# Designing an antibody against a staphylococcal holin

A single tryptophan stands out on the holin from Staphylococcus chromogenes, a broad aromatic ring on a mostly helical surface rich in serines and charged side chains. Our binder is an antibody Fv, with a heavy and a light chain. Every structure and outcome here is a model's prediction, and none comes from an experiment.

The target: MAKKDNSTLSAVSFVLSSATVAIDSYNESQFNNKNKQLNYLSLGIGVSDMLLDFYLTFGAKSGIAKAWSLLSLGRQLKASLERYKTIKAS

The starting design: VH: EVQLQQSGAELVKAGASVKLSCPASGLTLKDYFVHWVKQRPEQGLEWIGRIFPEIDVIKFDPKFQGKATITADTSSNTAYLQLSSLTSEDTAVYYCARQDGPNLTYWGQGTTLTVSS VL: DIQMTQSSSSFSVSLGDRVTITCKATEDIYEWLAWYQQKPGSAPRLLISGASTLQTGVPSRFSGSGSGKDYTLSITSLQTEDVATYYCQQTLENRLTFGGGTKLEIK

The two are predicted to dock like this:
Amino acid sequence: MAKKDNSTLSAVSFVLSSATVAIDSYNESQFNNKNKQLNYLSLGIGVSDMLLDFYLTFGAKSGIAKAWSLLSLGRQLKASLERYKTIKAS
Amino acid sequence: EVQLQQSGAELVKAGASVKLSCPASGLTLKDYFVHWVKQRPEQGLEWIGRIFPEIDVIKFDPKFQGKATITADTSSNTAYLQLSSLTSEDTAVYYCARQDGPNLTYWGQGTTLTVSS
Amino acid sequence: DIQMTQSSSSFSVSLGDRVTITCKATEDIYEWLAWYQQKPGSAPRLLISGASTLQTGVPSRFSGSGSGKDYTLSITSLQTEDVATYYCQQTLENRLTFGGGTKLEIK
């Protein structure tokens, strides 16, 4: 992938990360982290950022590092599902 | 023997910029995440960000927006951290570390930055 | 994001003691947790990966355990060289977070 494309996608990831921090900070200060819609939004943006991070780096990793990345992705997706269930039940 | 041989202490005036280096020997940086970590005096560890040097993919904590720039030069096997608009809050030790698997396995000895007014 | 909390910032300890340091995550991290040791003037040193796996060269008096959100680092028969600050760090998310550290001090 061309270096310019990686710079743009890294900037997108930064925007996604910044958005989750801002949403979570607002939810904490105004709603004590209890606003469901903000929690869903933060989760959705976080999953998008996680998938983008995986996409950007996976192909360039060695075979062993690819295996670690797949394990990490699987655990992160499971954690995101559990987070979703927690928000739904709150 | 330290395999990430960070540069020596820096004393820099507030408002200026500084570029810290993390040259590696005996290990390769180009196809590993290289992280930067800040530790203010008597305080804990704070993640700044990381770079994957071969493809120039960078991620950093949003609170360092406009403060930190992370780069690397694969031909010299060196990672860099540039800090701009320095204030007393930037006085800290800065570590580089290479990630192996899920962990920060190899750490540099740290560079002490002191920001004077 | 996942925040890590170490409830004790310091312990006063004696040589030979069994010491237990705790670490709590805001979310389940599925044992994706590292422990680091840091001595004054030195960089952190990786001790334990995966919550319980000792790194090469780490004395067997160190052990890690835990699951879900709650993890511990234990030192049996504390030695003088174990006097340091200990940090936990979640390794699940790509945005890394560390615990605040627990400093061991000799009484």

Numbering runs sequentially along each chain, without an antibody numbering scheme. At the start, the tryptophan, target W68, touches both heavy P102 and light W32. Heavy CDR-H2 reaches across target N6, S10 and D49 through K61, while the light chain covers target L71 through R83. The starting design is our first lead.

1. Heavy F52->Y with heavy G101->E vs. the current lead: the predicted binding advantage goes to the variant. In CDR-H2, heavy Y52 rests on target A60 and K61 as the phenylalanine did, and adds a hydrogen bond to the A60 backbone. In CDR-H3, the glycine only grazed target W68, whereas glutamate lies against A65 and W68 and pairs with the positive K61. Light E27 loses its salt bridge to target R83. Either change could explain the gain, and both carry forward.

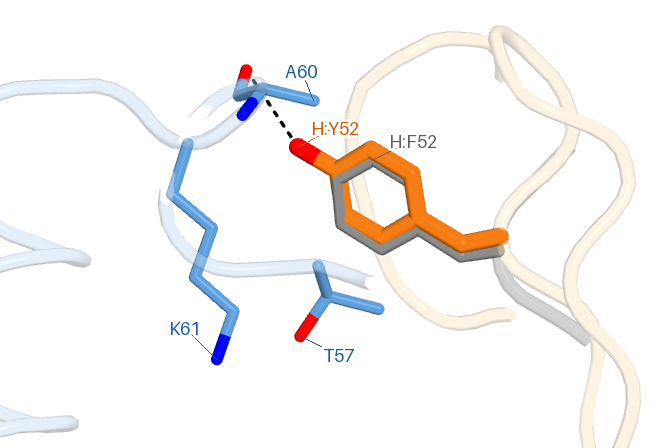
Heavy F52->Y beside target T57, A60 and K61, with the old side chain in gray, the new one in orange and target residues in blue. Throughout, dashed lines are the polar contacts of just the one model drawn; only those that persist from model to model count as bonds in the text.

2. If heavy R50->Q and light Y30->F are introduced, the predicted verdict for binding is impairment. Heavy R50 in CDR-H2 brushed target D53, and the neutral glutamine finds no lasting partner. In CDR-L1, the ring at light 30 moves from target R75, K78 and A79 to A79 and E82. Heavy Y52 also loses its hydrogen bond. Removing a positive charge near an aspartate may hurt, but the two changes are not separated.

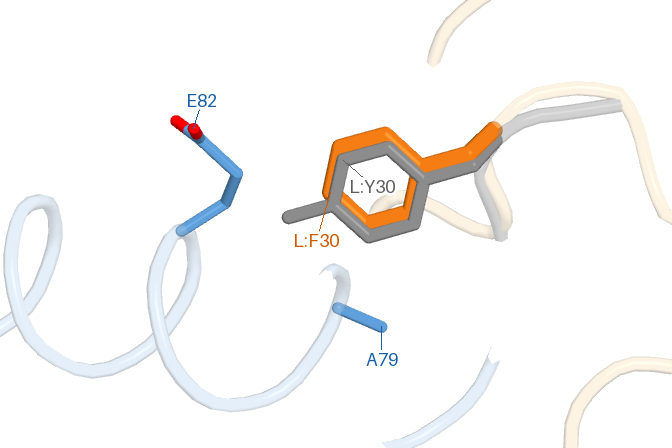
Light Y30->F near target A79 and E82, with the old binder overlaid on the new pose.

3. Judged against the current lead, light R95->P confers improved predicted binding. This CDR-L3 arginine hardly reached target V21, and proline makes no steady contact, so the benefit is probably indirect, perhaps from a stiffer loop. Elsewhere, heavy R50 takes over the salt bridge to target D53 from heavy K59, heavy Q65 hydrogen bonds to target S18, and light E27 regains target R83. The proline joins the lead.

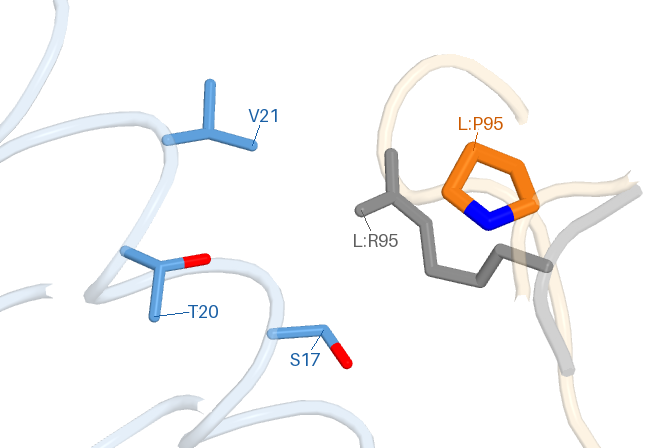
Light R95->P with target S17, T20 and V21.

4. The mutant with heavy Y52->L and heavy K59->E should bind far less avidly than the current lead. The model cannot place it on the target with confidence. Heavy K59 had hydrogen bonded to target S13 and S17 and paired with D49, so glutamate would bring a negative charge to an acidic patch. Leucine also gives up the ring that lay on target A60 and K61. Either could be responsible.

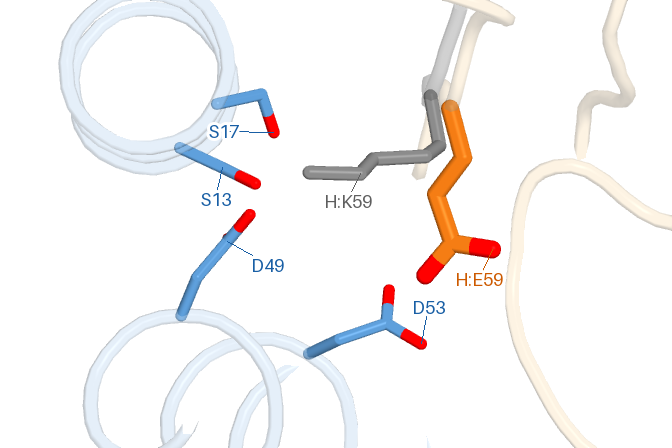
Heavy K59->E overlaid on the earlier design's pose, with target S13, S17, D49 and D53.

5. The predicted interface for light Y30->F with light L92->I is likely worse than that of the current lead. Here the phenylalanine keeps the tyrosine's contacts with target R75, K78 and A79. The clearer loss is in CDR-L3, where leucine lay against target R75 and Q76 and isoleucine reaches only R75.

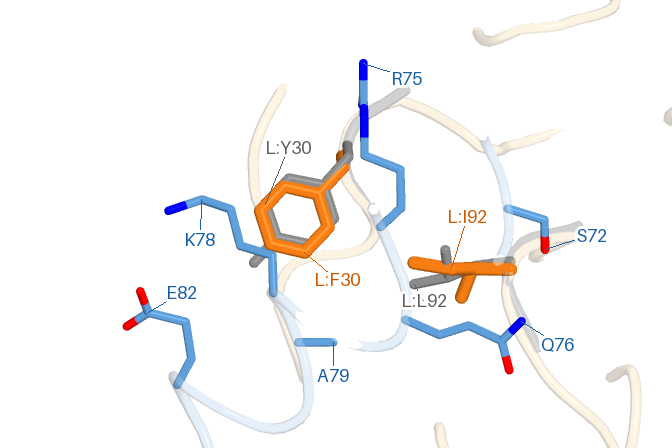
Light Y30->F and light L92->I among target S72, R75, Q76, K78, A79 and E82.

6. Here's what light L92->I does on its own: it sharply lowers predicted affinity. Contact with target Q76 disappears again, and a new backbone hydrogen bond between light Y30 and target R75 does not make up for it. Isoleucine branches closer to the backbone than leucine, which may fit this spot poorly. This change is enough to do harm without light F30, though the contacts do not explain why the pair fares less badly.

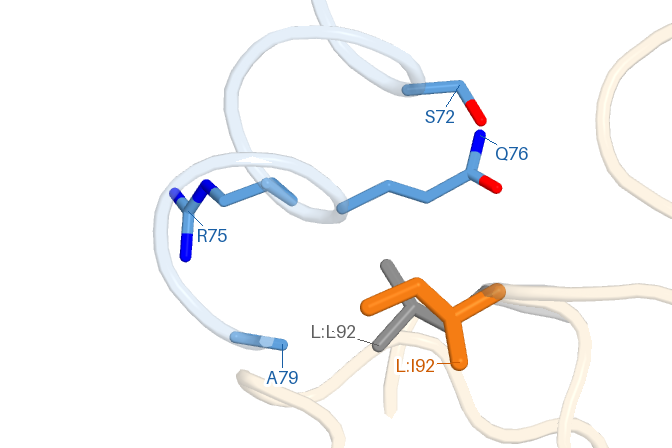
Light L92->I with target S72, R75, Q76 and A79.

7. Heavy Y52->T with heavy E101->L vs. the current lead: a large predicted advantage to the lead. The small threonine gives up target A60 and K61, along with the hydrogen bond, and only skims T57. Leucine at heavy 101 keeps target W68 but loses A65, and has no charge to offer the nearby K61. New contacts from heavy CDR-H1 fail to compensate, and the blame cannot be divided between the changes.

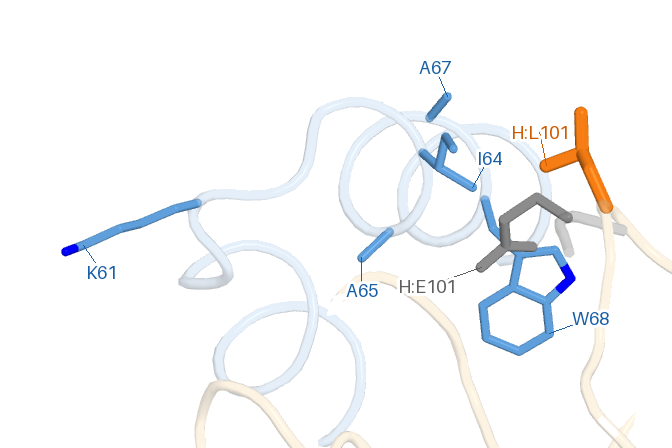
Heavy E101->L with target K61, I64, A65, A67 and W68.

8. If heavy R50->Y and heavy I55->G are introduced, binding is predicted to suffer. Tyrosine cannot replace the arginine's salt bridge to target D53 and makes no steady contact. Heavy I55, also in CDR-H2, had touched target A60 and made a backbone hydrogen bond to N6, while glycine merely grazes S10 and L56. Heavy Y52 slides from target A60 to T57. Lost charge pairing and lost bulk are both plausible causes.

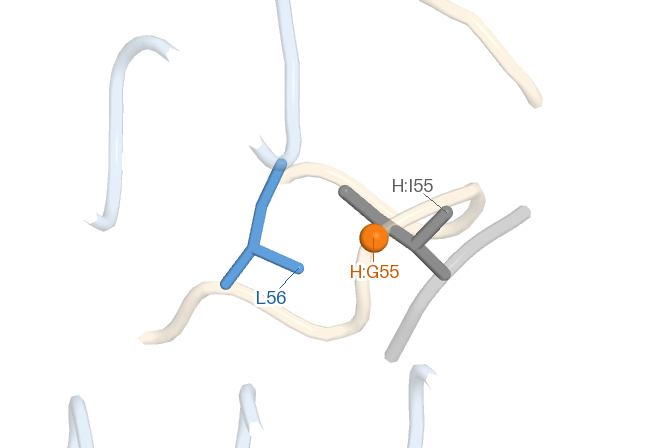
Heavy I55->G near target L56, with the old binder overlaid on the new pose.

9. Judged against the current lead, heavy V57->N with light Y30->K confers better predicted binding. In CDR-H2, valine sat against target N6, L56 and T57, whereas asparagine hydrogen bonds to S10 and D53. Light K30 keeps the tyrosine's contacts with target R75, K78 and A79, adding a backbone hydrogen bond to R75 and a salt bridge to E82. Lysine seems well suited here, with a long stem to lie along the helix and a positive tip for the acid. Heavy Y52 shifts from target A60 to T57, and heavy E54 settles against target K3. Both changes carry forward and share the credit.

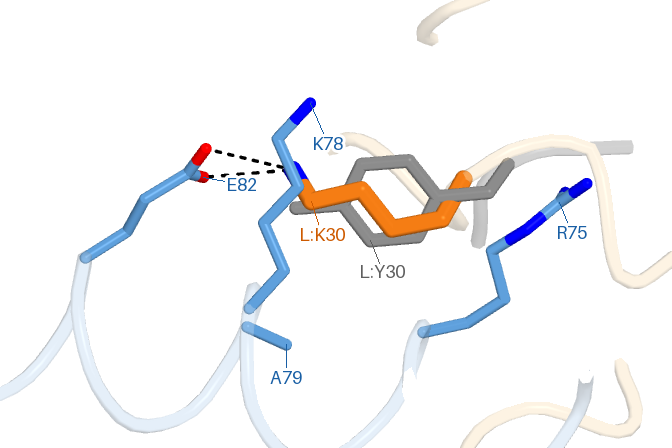
Light Y30->K with target R75, K78, A79 and E82.

10. The heavy Y52->R mutant should bind much less avidly than the current lead. The tyrosine was resting on target T57, and with arginine no reliable pose emerges. A flexible, charged side chain seems a poor substitute for the ring. This fits the earlier setbacks with leucine and threonine, although those came with other changes.

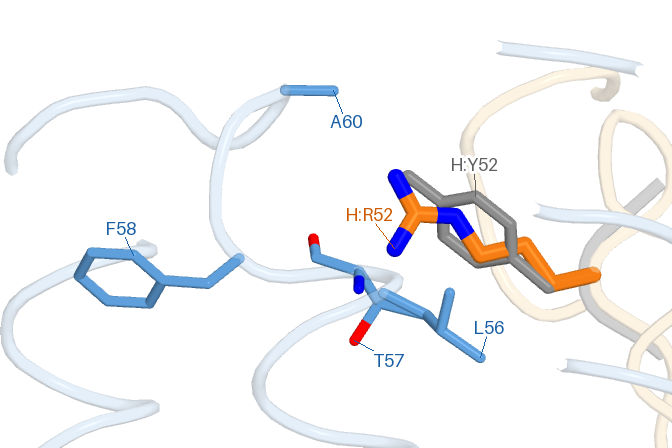
Heavy Y52->R overlaid on the earlier design's pose, with target L56, T57, F58 and A60.

11. The predicted interface for heavy N57->V with heavy I58->K is likely worse than the current lead's. Valine returns to target N6, L56 and T57, giving up the hydrogen bonds to S10 and D53. Heavy 58 stays marginal, trading a faint touch on target F14 for one on S10. Heavy Y52 moves back to target A60, and heavy E54 loses its packing against target K3. Undoing the asparagine may be the cost, but the new lysine could contribute.

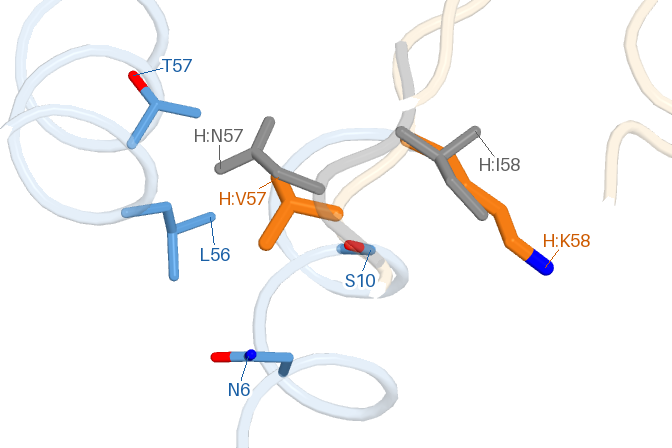
Heavy N57->V and heavy I58->K with target N6, S10, L56 and T57, the old binder overlaid on the new pose.

12. Here's what heavy E54->I does to this binder: it greatly lowers predicted affinity. This CDR-H2 glutamate lay against target K3 and formed a salt bridge with it. Isoleucine cannot pair with the lysine, and the model no longer settles on a pose it trusts. The charge pair may anchor this edge of the interface.

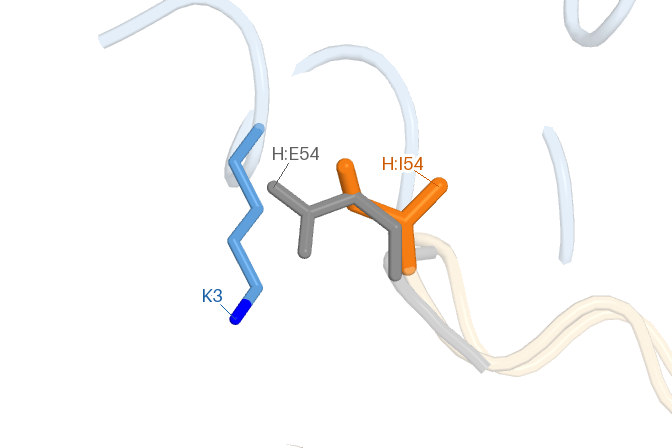
Heavy E54->I overlaid on the earlier design's pose, beside target K3.

13. Heavy I55->K vs. the current lead: the lead wins by a wide predicted margin. Lysine keeps the isoleucine's contacts with target N6 and L56 and its backbone hydrogen bond to S10. However, the pose shifts, heavy D31 and Y32 move onto target K61, and heavy E54 lets go of target K3. A positive charge so near K3 may disturb that pairing.

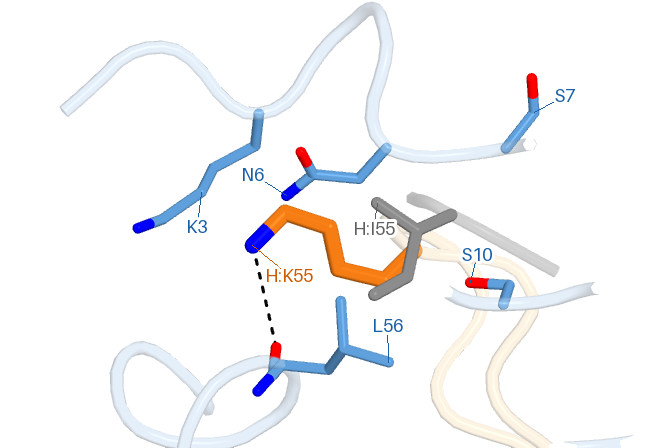
Heavy I55->K with target K3, N6, S7, S10 and L56.

14. If light G50->A and light L92->M are introduced, the predicted verdict is severe impairment. In CDR-L2, alanine gains only a glancing touch on target W68, where glycine had no steady contact. Methionine loses the leucine's packing on target R75 and Q76 and its backbone hydrogen bond to Q76, just skimming Q76 and A79. Heavy N57 also leaves target S10. The isoleucine result makes light 92 the natural suspect, but the alanine is not cleared.

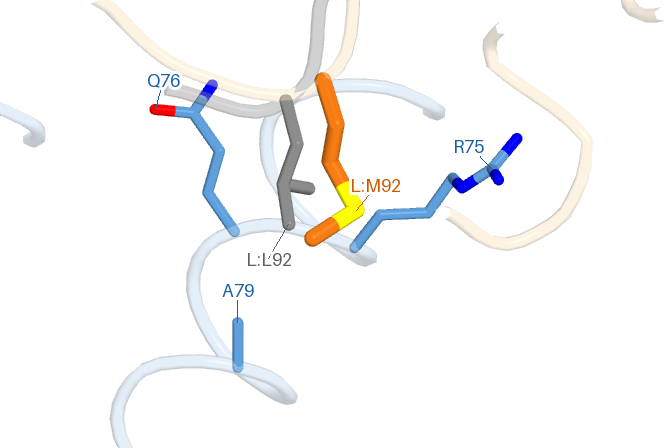
Light L92->M with target R75, Q76 and A79.

15. Judged against the current lead, heavy P102->I confers greatly diminished predicted binding. The CDR-H3 proline lay against target W68, and isoleucine touches both W68 and A65. Yet the pose shifts, heavy Y52 leaves target T57, and heavy K30 ends up near the like-charged target K3. Proline's rigid ring probably shapes the loop in a way that extra contact cannot replace.

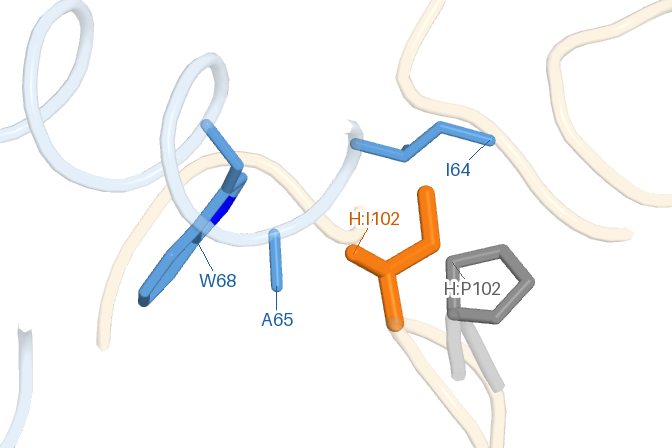
Heavy P102->I with target I64, A65 and W68, the old binder overlaid on the new pose.

16. The mutant with light S49->N and light T53->H should bind about as well as the current lead. Both positions, one in the framework and one in CDR-L2, touch target W68 before and after. This side of the tryptophan appears to accept larger polar neighbors without rewarding them, so the lead stays.

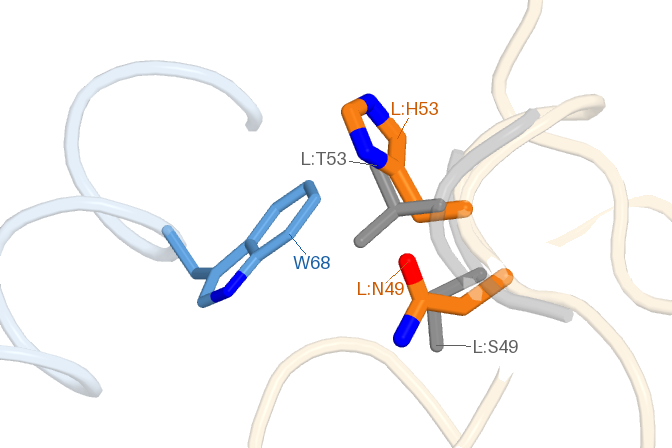
Light S49->N and light T53->H beside target W68.

17. The predicted interface for heavy N57->L is likely on a par with the current lead's. Leucine packs against target S10 and D53, the residues to which asparagine hydrogen bonded. Heavy I58 gains contact with target F14, while heavy R50 loses its salt bridge to target D53. The asparagine's hydrogen bonds therefore look replaceable, and reaching these residues may matter more than polarity. The lead keeps asparagine.

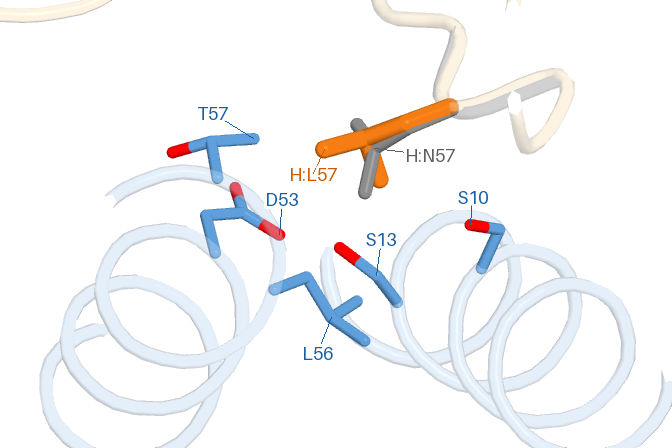
Heavy N57->L with target S10, S13, D53, L56 and T57.

The best overall is design 9, which carries heavy F52->Y, V57->N and G101->E with light Y30->K and R95->P. It is predicted to bind far better than the start, and its interface is modelled with confidence.

The final design: VH: EVQLQQSGAELVKAGASVKLSCPASGLTLKDYFVHWVKQRPEQGLEWIGRIYPEIDNIKFDPKFQGKATITADTSSNTAYLQLSSLTSEDTAVYYCARQDEPNLTYWGQGTTLTVSS VL: DIQMTQSSSSFSVSLGDRVTITCKATEDIKEWLAWYQQKPGSAPRLLISGASTLQTGVPSRFSGSGSGKDYTLSITSLQTEDVATYYCQQTLENPLTFGGGTKLEIK

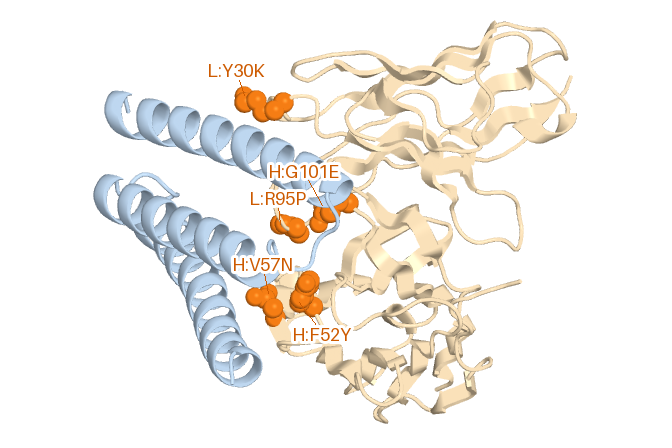
The whole final complex, with the target in pale blue, the binder in pale orange and side chains that differ from the start as orange spheres.

So what does this target want? The predictions favor opposite charges spread along the site. On the heavy chain, E54 meets target K3, R50 and K59 meet target D53 and D49, and E101 meets target K61. On the light chain, K30 meets target E82, while E27 and E93 meet target R83. Of these, only heavy E54 is tested alone, so it has the firmest support.

Between the charges, the predictions favor particular shapes: an aromatic ring at heavy 52 near target T57 and A60, isoleucine at heavy 55 against target N6 and L56, and leucine at light 92 against target R75 and Q76. Target W68 sits against heavy P102 and light W32, the latter never varied. Proline at light 95 appears to help indirectly. There is latitude at heavy 57, where asparagine and leucine both serve, and at light 49 and 53.

The predictions argue against removing the acid at heavy 54, putting a positive charge at heavy 52 or 55, giving up the proline at heavy 102, or assuming that a similar hydrophobic residue can stand in for light L92.